User: The target is a MoaD/ThiS family protein from Euryarchaeota: MVKVKLFANFREIAGKKEIEIDAKDTEELLEKLAKIYPEFKKLYDYAILMVNGNIAKSNVKLKKDDTVAIFPPLSGG
The starting nanobody, numbered sequentially along its chain, is: QVQLVESGGGSVQAGGSLRLSCAASGSVSRINLMGWFRQAPGKEREGVAALLSFSGETYYANSVKGRFTVSLDNAKNTVYLQMNSLKPEDTALYYCAAVVPIRGGSLFSNIEVYWGQGTQVTVSA

Computed backbone of the complex, before any changes:
């Protein structure tokens, strides 16, 4: 399972700070999150992901026990 | 288009404190996230602390929680890292980073990351 840390609007929509989810890469992770929380899709444009403390600049493969922090874009930006 | 200048590094004994500063210039109004990363010799760079520029919400690596505090002075476009209870394991080159949205990309490629030159922190036992 990958640990997902949810910040700002992601946390507010989900009602929790963390969720565990099984995903092979960051693209699949985001797809599965959007199935659980459909309103997440509105926030994906310009979202910032950190995988194990590193900013993802492309789709990143994930392993069991990886941590992904997701930060929403600037409001109105 | 964003320039970052770190300062405040140095040598300190275990248990000591240091405060790092990172002054941003250029297109600073476009910065989404500012943060601190570190790299020890022979290790990969790792995120230490980060701050969302508009919400003020902060992120901390588990290894620094309760010891490090990130803050932002919007008037000076300067992010700080207050490092307390320093340990030898905190020894690293500390980089400031800023994340800016860019046009024409897709998810992940629609951001740019700007880095400072780094400031050395050395914690002796």
């Amino acid at each position: 399972m990958v640990k997902v840390k949810l910040f700002a609007n992601f946390r507010e929509i989900a009602g929790k700070k963390e969720i565990e989810i099984d995903a092979k890469d960051t693209e699949e992770l985001l797809e599965k999150l959007a199935k659980i929380y459909p309103e997440f899709k509105k926030l994906y444009d310009y979202a910032i992901l950190m995988v194990n403390g590193n900013i993802a600049k492309s789709n990143v493969k994930l392993k069991k026990d990886d941590t992904v922090a997701i930060f929403p874009p600037l409001s109105g930006g | 288009q964003v320039q970052l200048v770190e300062s405040g590094g140095g040598s300190v004994q275990a248990g000591g404190s240091l405060r790092l500063s990172c002054a941003a210039s250029g297109s600073v109004s476009r910065i989404n996230l500012m943060g601190w990363f570190r790299q020890a010799p022979g290790k990969e760079r790792e995120g230490v602390a980060a701050l969302l520029s508009f919400s003020g919400e902060t992120y901390y690596a588990n290894s620094v929680k309760g010891r490090f505090t990130v803050s932002l002075d919007n008037a000076k476009n300067t992010v700080y890292l207050q490092m307390n209870s320093l340990k030898p394991e905190d020894t690293a080159l500390y980089y400031c980073a800023a994340v800016v949205p860019i046009r024409g990309g897709s998810l992940f490629s629609n951001i740019e990351v700007y880095w400072g030159q780094g400031t050395q922190v050395t914690v002796s036992a």
How does it sit?

Reply: All structures and binding outcomes here are predicted, not measured. The binder's L33, F37, L52, Y59 and V99 cover a hydrophobic patch formed by the target's F7, I48, M50, I55 and F71. In CDR2, E57 pairs with target R11. In CDR3, F108 lies against target T26, L49 and the A56 to N59 loop, while N110 hydrogen-bonds to target D45.

User: What does Y59R in CDR2 do?

Reply: It is predicted to impair binding severely. Tyrosine rests on the target's F7, M50, A69 and F71, whereas arginine yields no reliable pose. A charge probably suits this hydrophobic surface poorly. The starting design remains the parent, the best so far.

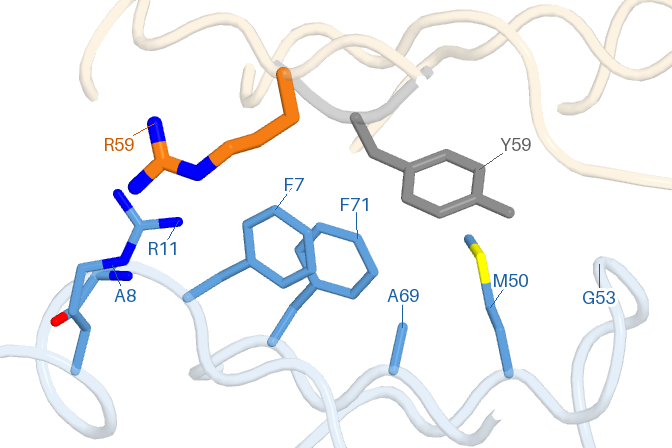
Y59R near target F7, M50 and F71, with the old side chain gray, the new orange and the target blue. The close-ups each come from a single predicted structure, whose polar contacts are dashed; the text counts only contacts that most of the models share.

User: And N32F, F108L and E112Y together?

Reply: This candidate is predicted to impair binding and is dropped. Of the ring's broad footprint, L108 keeps only target L49. In CDR1, F32 adds target I48 to L74, while position 112 makes no lasting contact either way. The shrunken footprint is a plausible cause, but no edit is isolated here.

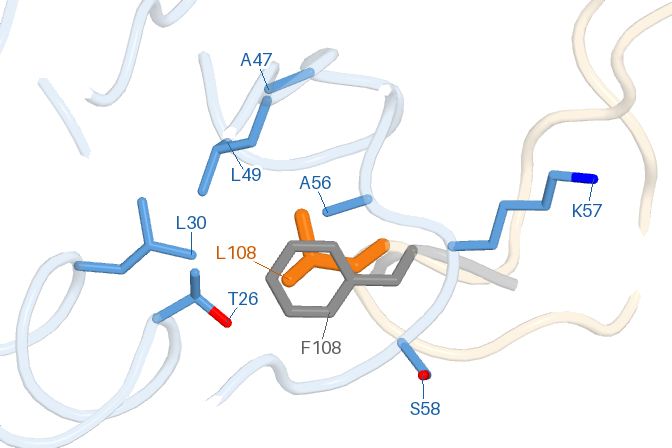
F108L among target T26, L49 and A56 to S58.

User: What about E57D?

Reply: Binding is predicted to improve. The shorter acid keeps the salt bridge to target R11 and the hydrogen bond to A8's backbone, and rests against A8 instead of F7. It may hold the same partners with less flexibility to lose. This becomes the parent.

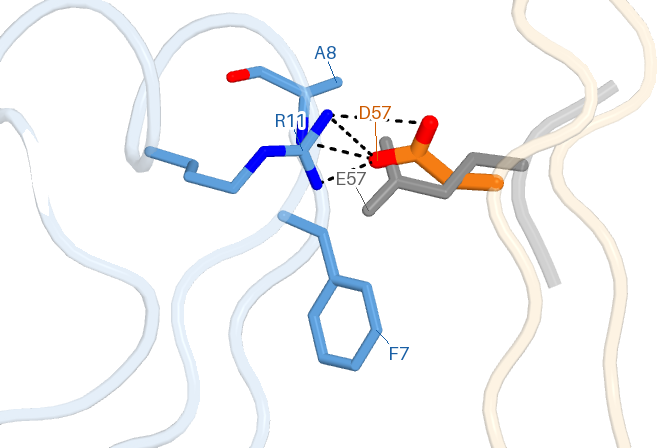
E57D beside target F7, A8 and R11.

User: How does F108Y fare?

Reply: The edit is predicted to impair binding, so the parent stays. The hydroxyl hydrogen-bonds to target T26, but binder N110 trades the side chain of target D45 for backbone bonds, and binder P101 leaves target Y46. That CDR3 rearrangement may cost more than the new bond provides.

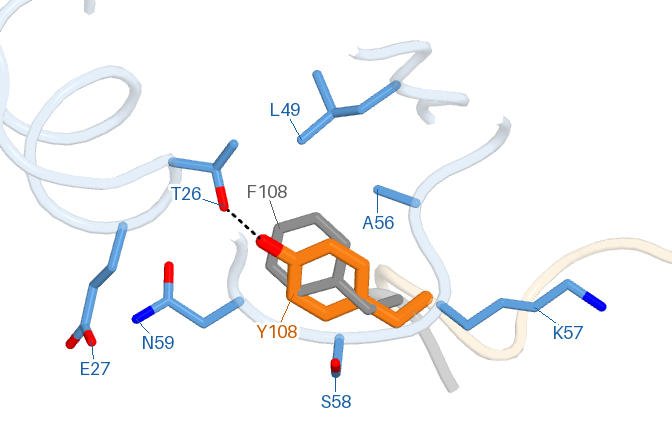
F108Y with target T26, L49 and A56 to N59.

User: Next door, L107T?

Reply: Predicted binding is essentially unchanged. Leucine's contact with target L30 gives way to a hydrogen bond from threonine to the backbone of target Y44, apparently an even exchange. The parent keeps leucine.

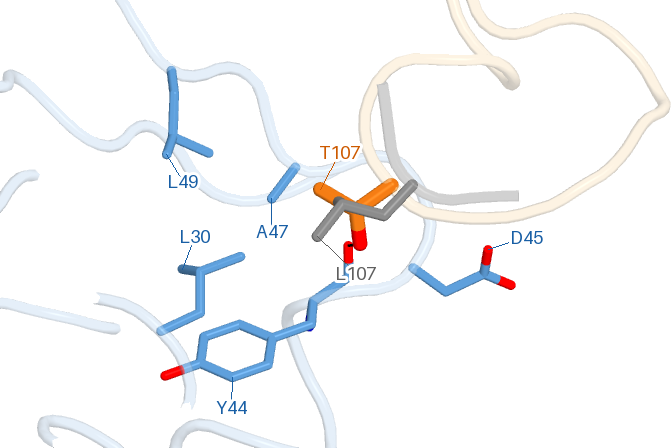
L107T near target L30 and Y44.

User: What happens with Y59W?

Reply: Tryptophan is predicted to improve binding and is carried forward. It retains the target's F7, M50 and F71 and touches G53 in place of A69. A broader ring probably covers this hydrophobic surface better, consistent with arginine's poor showing.

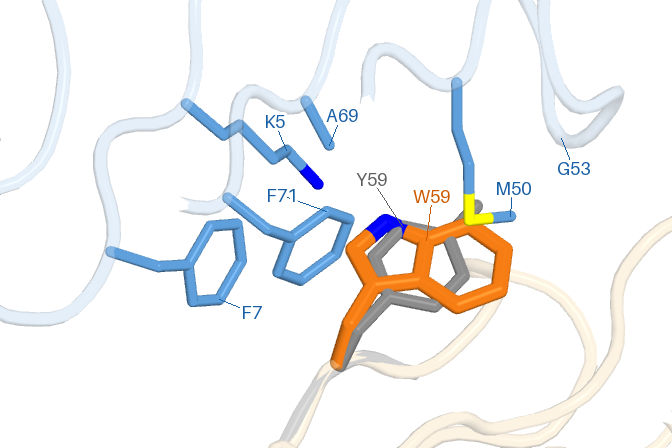
Y59W against target F7, M50, G53 and F71.

User: And S55N in CDR2?

Reply: It leaves predicted binding about level and is not kept. Both side chains only graze target A8. Binder F54 gains target P72 while binder D57 loses its packing against A8, with no evident net benefit.

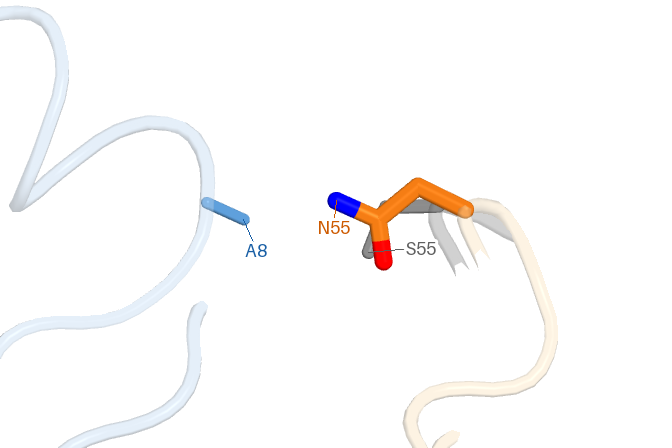
S55N beside target A8.

User: What does F108Y do now that the parent has W59?

Reply: Here it is predicted to impair binding greatly, and the parent stands. Tyrosine again bonds to target T26 but loses L49. Binder L107 leaves target L30, and binder N110 again shifts from D45's side chain to its backbone. The hydroxyl seems to unsettle the surrounding loop in this setting too.

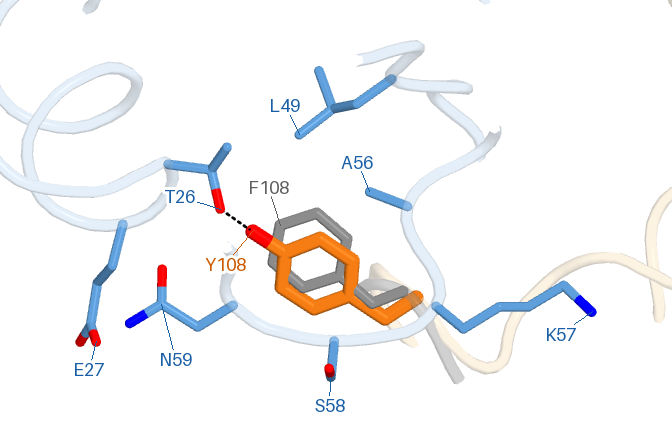
F108Y near target T26, L49 and A56 to N59.

User: How about L33F in CDR1?

Reply: The larger residue is predicted to impair binding and is left out. Phenylalanine keeps leucine's contacts with target I48 and F71 and adds M50, but binder I111 loses target I48. The ring may crowd an already filled space.

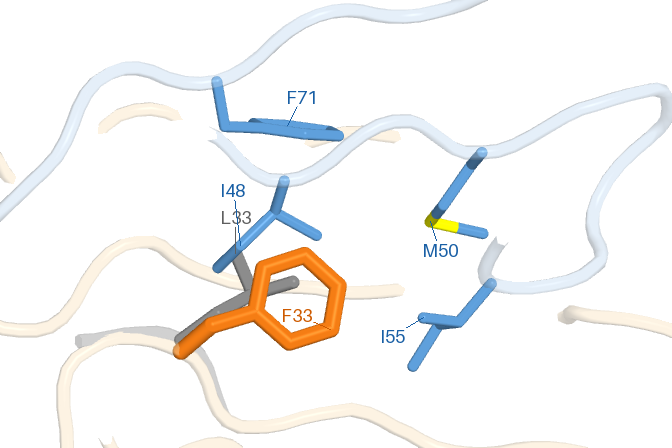
L33F with target I48, M50 and F71.

User: And N32F by itself?

Reply: It is predicted to impair binding sharply, so asparagine stays. Both residues touch target I48 and L74, yet binder F108 loses target T26 and binder N110 loses the side chain of target D45. The local contacts don't explain the drop, though the bulk may shift the binder.

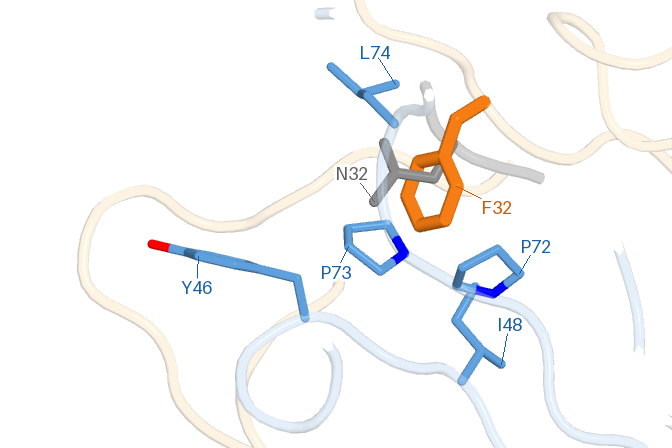
N32F near target I48 and L74.

User: What of L33Y?

Reply: This candidate is predicted to impair binding heavily and is discarded. Tyrosine keeps target F71 and reaches M50 but loses I48, while binder P101 and F108 part from target Y46 and T26, respectively. Both aromatics tried here seem too bulky, and burying a hydroxyl may add to the cost.

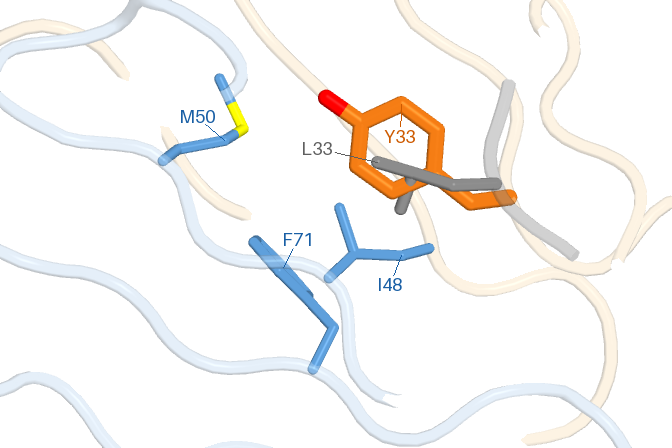
L33Y with target I48, M50 and F71.

User: Does S109R in CDR3 matter?

Reply: The prediction hardly moves, and the parent is unchanged. Arginine, like serine, merely brushes target K57, so this position probably contributes little.

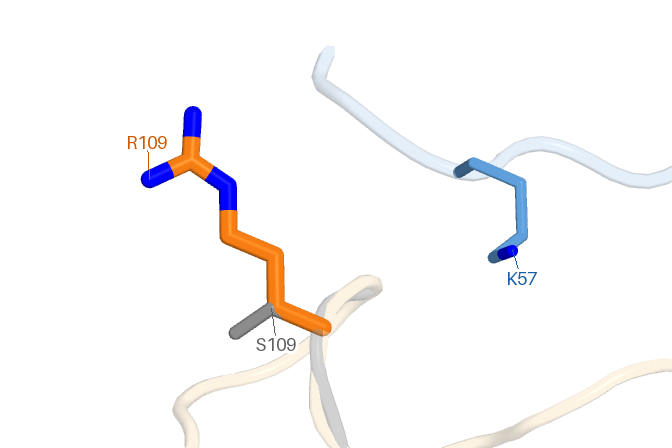
S109R beside target K57.

User: And F54L in CDR2?

Reply: No real change in binding is predicted. Leucine keeps the contact with target L74 and adds G77 at the chain's end, suggesting that a ring is not essential. The edit is not carried forward.

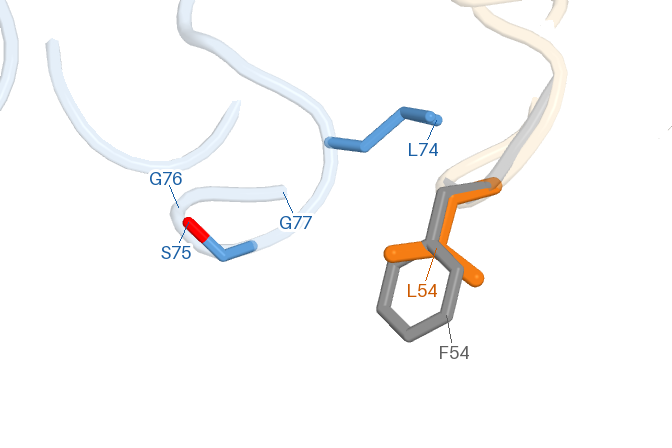
F54L beside target L74 to G77.

User: What about combining N32F, V99M and L107R?

Reply: Together they are predicted to impair binding greatly, so none is kept. F32 trades target L74 for P73, M99 adds target I55 to I48, and R107 touches target L30 as leucine does, without a salt bridge. Binder N110's bond to target D45 disappears. Since N32F alone is predicted to do similar harm, the other edits cannot be judged here.

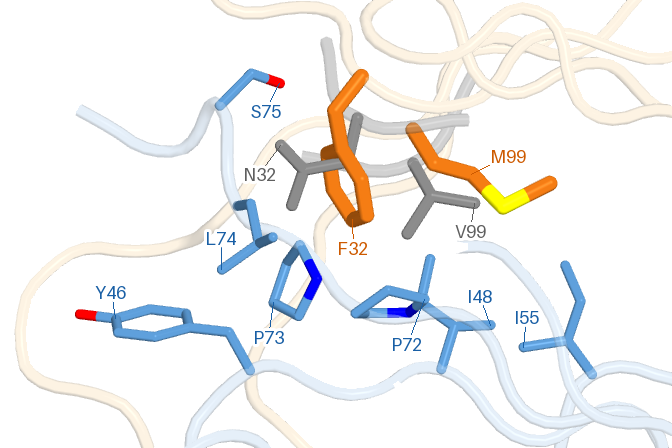
N32F and V99M with target I48, I55, P73 and L74.

User: And F54K, L107R and F108Y as a set?

Reply: The set is predicted to improve binding and becomes the parent. K54 touches target L74 as phenylalanine does. R107 keeps target L30 and forms a salt bridge with E27 on the same helix. Y108 gives up target L49 but hydrogen-bonds to T26 and E27 and stays against A56 to N59. Binder N110 keeps its bond to target D45.

Since F108Y alone is predicted to impair binding, its neighbors appear to matter. Arginine and tyrosine may cooperate around E27, but no single edit can take the credit.

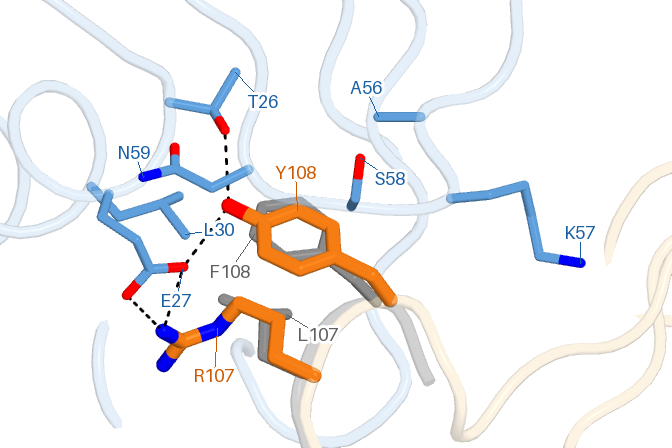
F108Y and L107R with target T26, E27, L30 and A56 to N59.

User: What does I31V in CDR1 do?

Reply: Predicted binding stays much the same, and the parent keeps isoleucine. Either residue only skims target L74, so removing a methyl group probably changes little.

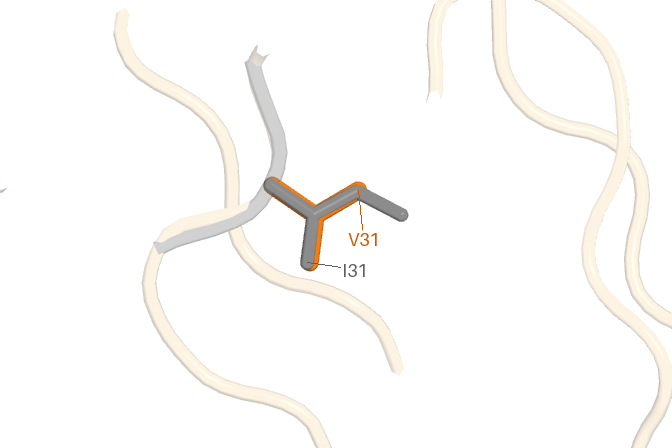
I31V, with no target residue close enough to be drawn.

User: Which design is best overall?

Reply: The one carrying F54K, E57D, Y59W, L107R and F108Y, which is predicted to improve binding greatly over the start, with a confidently modelled interface.
Its sequence is: QVQLVESGGGSVQAGGSLRLSCAASGSVSRINLMGWFRQAPGKEREGVAALLSKSGDTWYANSVKGRFTVSLDNAKNTVYLQMNSLKPEDTALYYCAAVVPIRGGSRYSNIEVYWGQGTQVTVSA

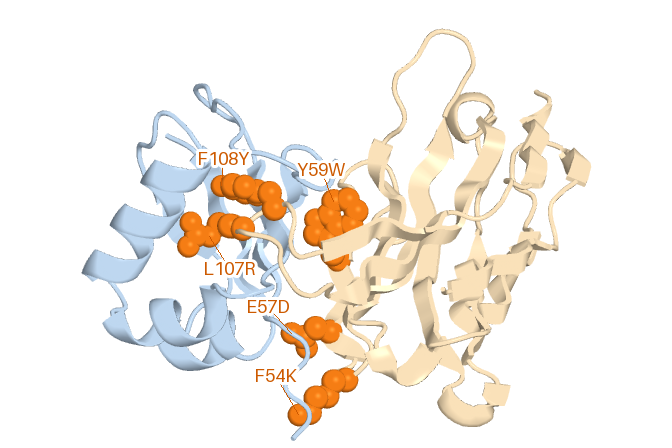
The final complex, with the target pale blue, the binder pale orange and the changed side chains as orange spheres.

User: So what does this target want from a binder?

Reply: The predictions favor hydrophobic cover for the target's F7, I48, M50, I55 and F71, sized to each spot: a broad tryptophan at binder position 59 and a compact leucine at 33, supported by F37, L52 and V99. Around that patch they favor aspartate at 57 facing target R11 and A8, and asparagine at 32, which in the final model hydrogen-bonds to the backbone of target P72.

In CDR3 they favor an aromatic ring at 108 against the target's A56 to N59 loop. Tyrosine is favored there only in the set with K54 and R107, where it and the arginine both engage target E27. Keeping binder N110 bonded to the side chain of target D45 also looks useful, since several poorer candidates lose that bond.

Binder positions 31, 54, 55 and 109 tolerate the substitutions tried. The predictions argue against arginine at 59, aromatics at 33, phenylalanine at 32, and F108Y on its own.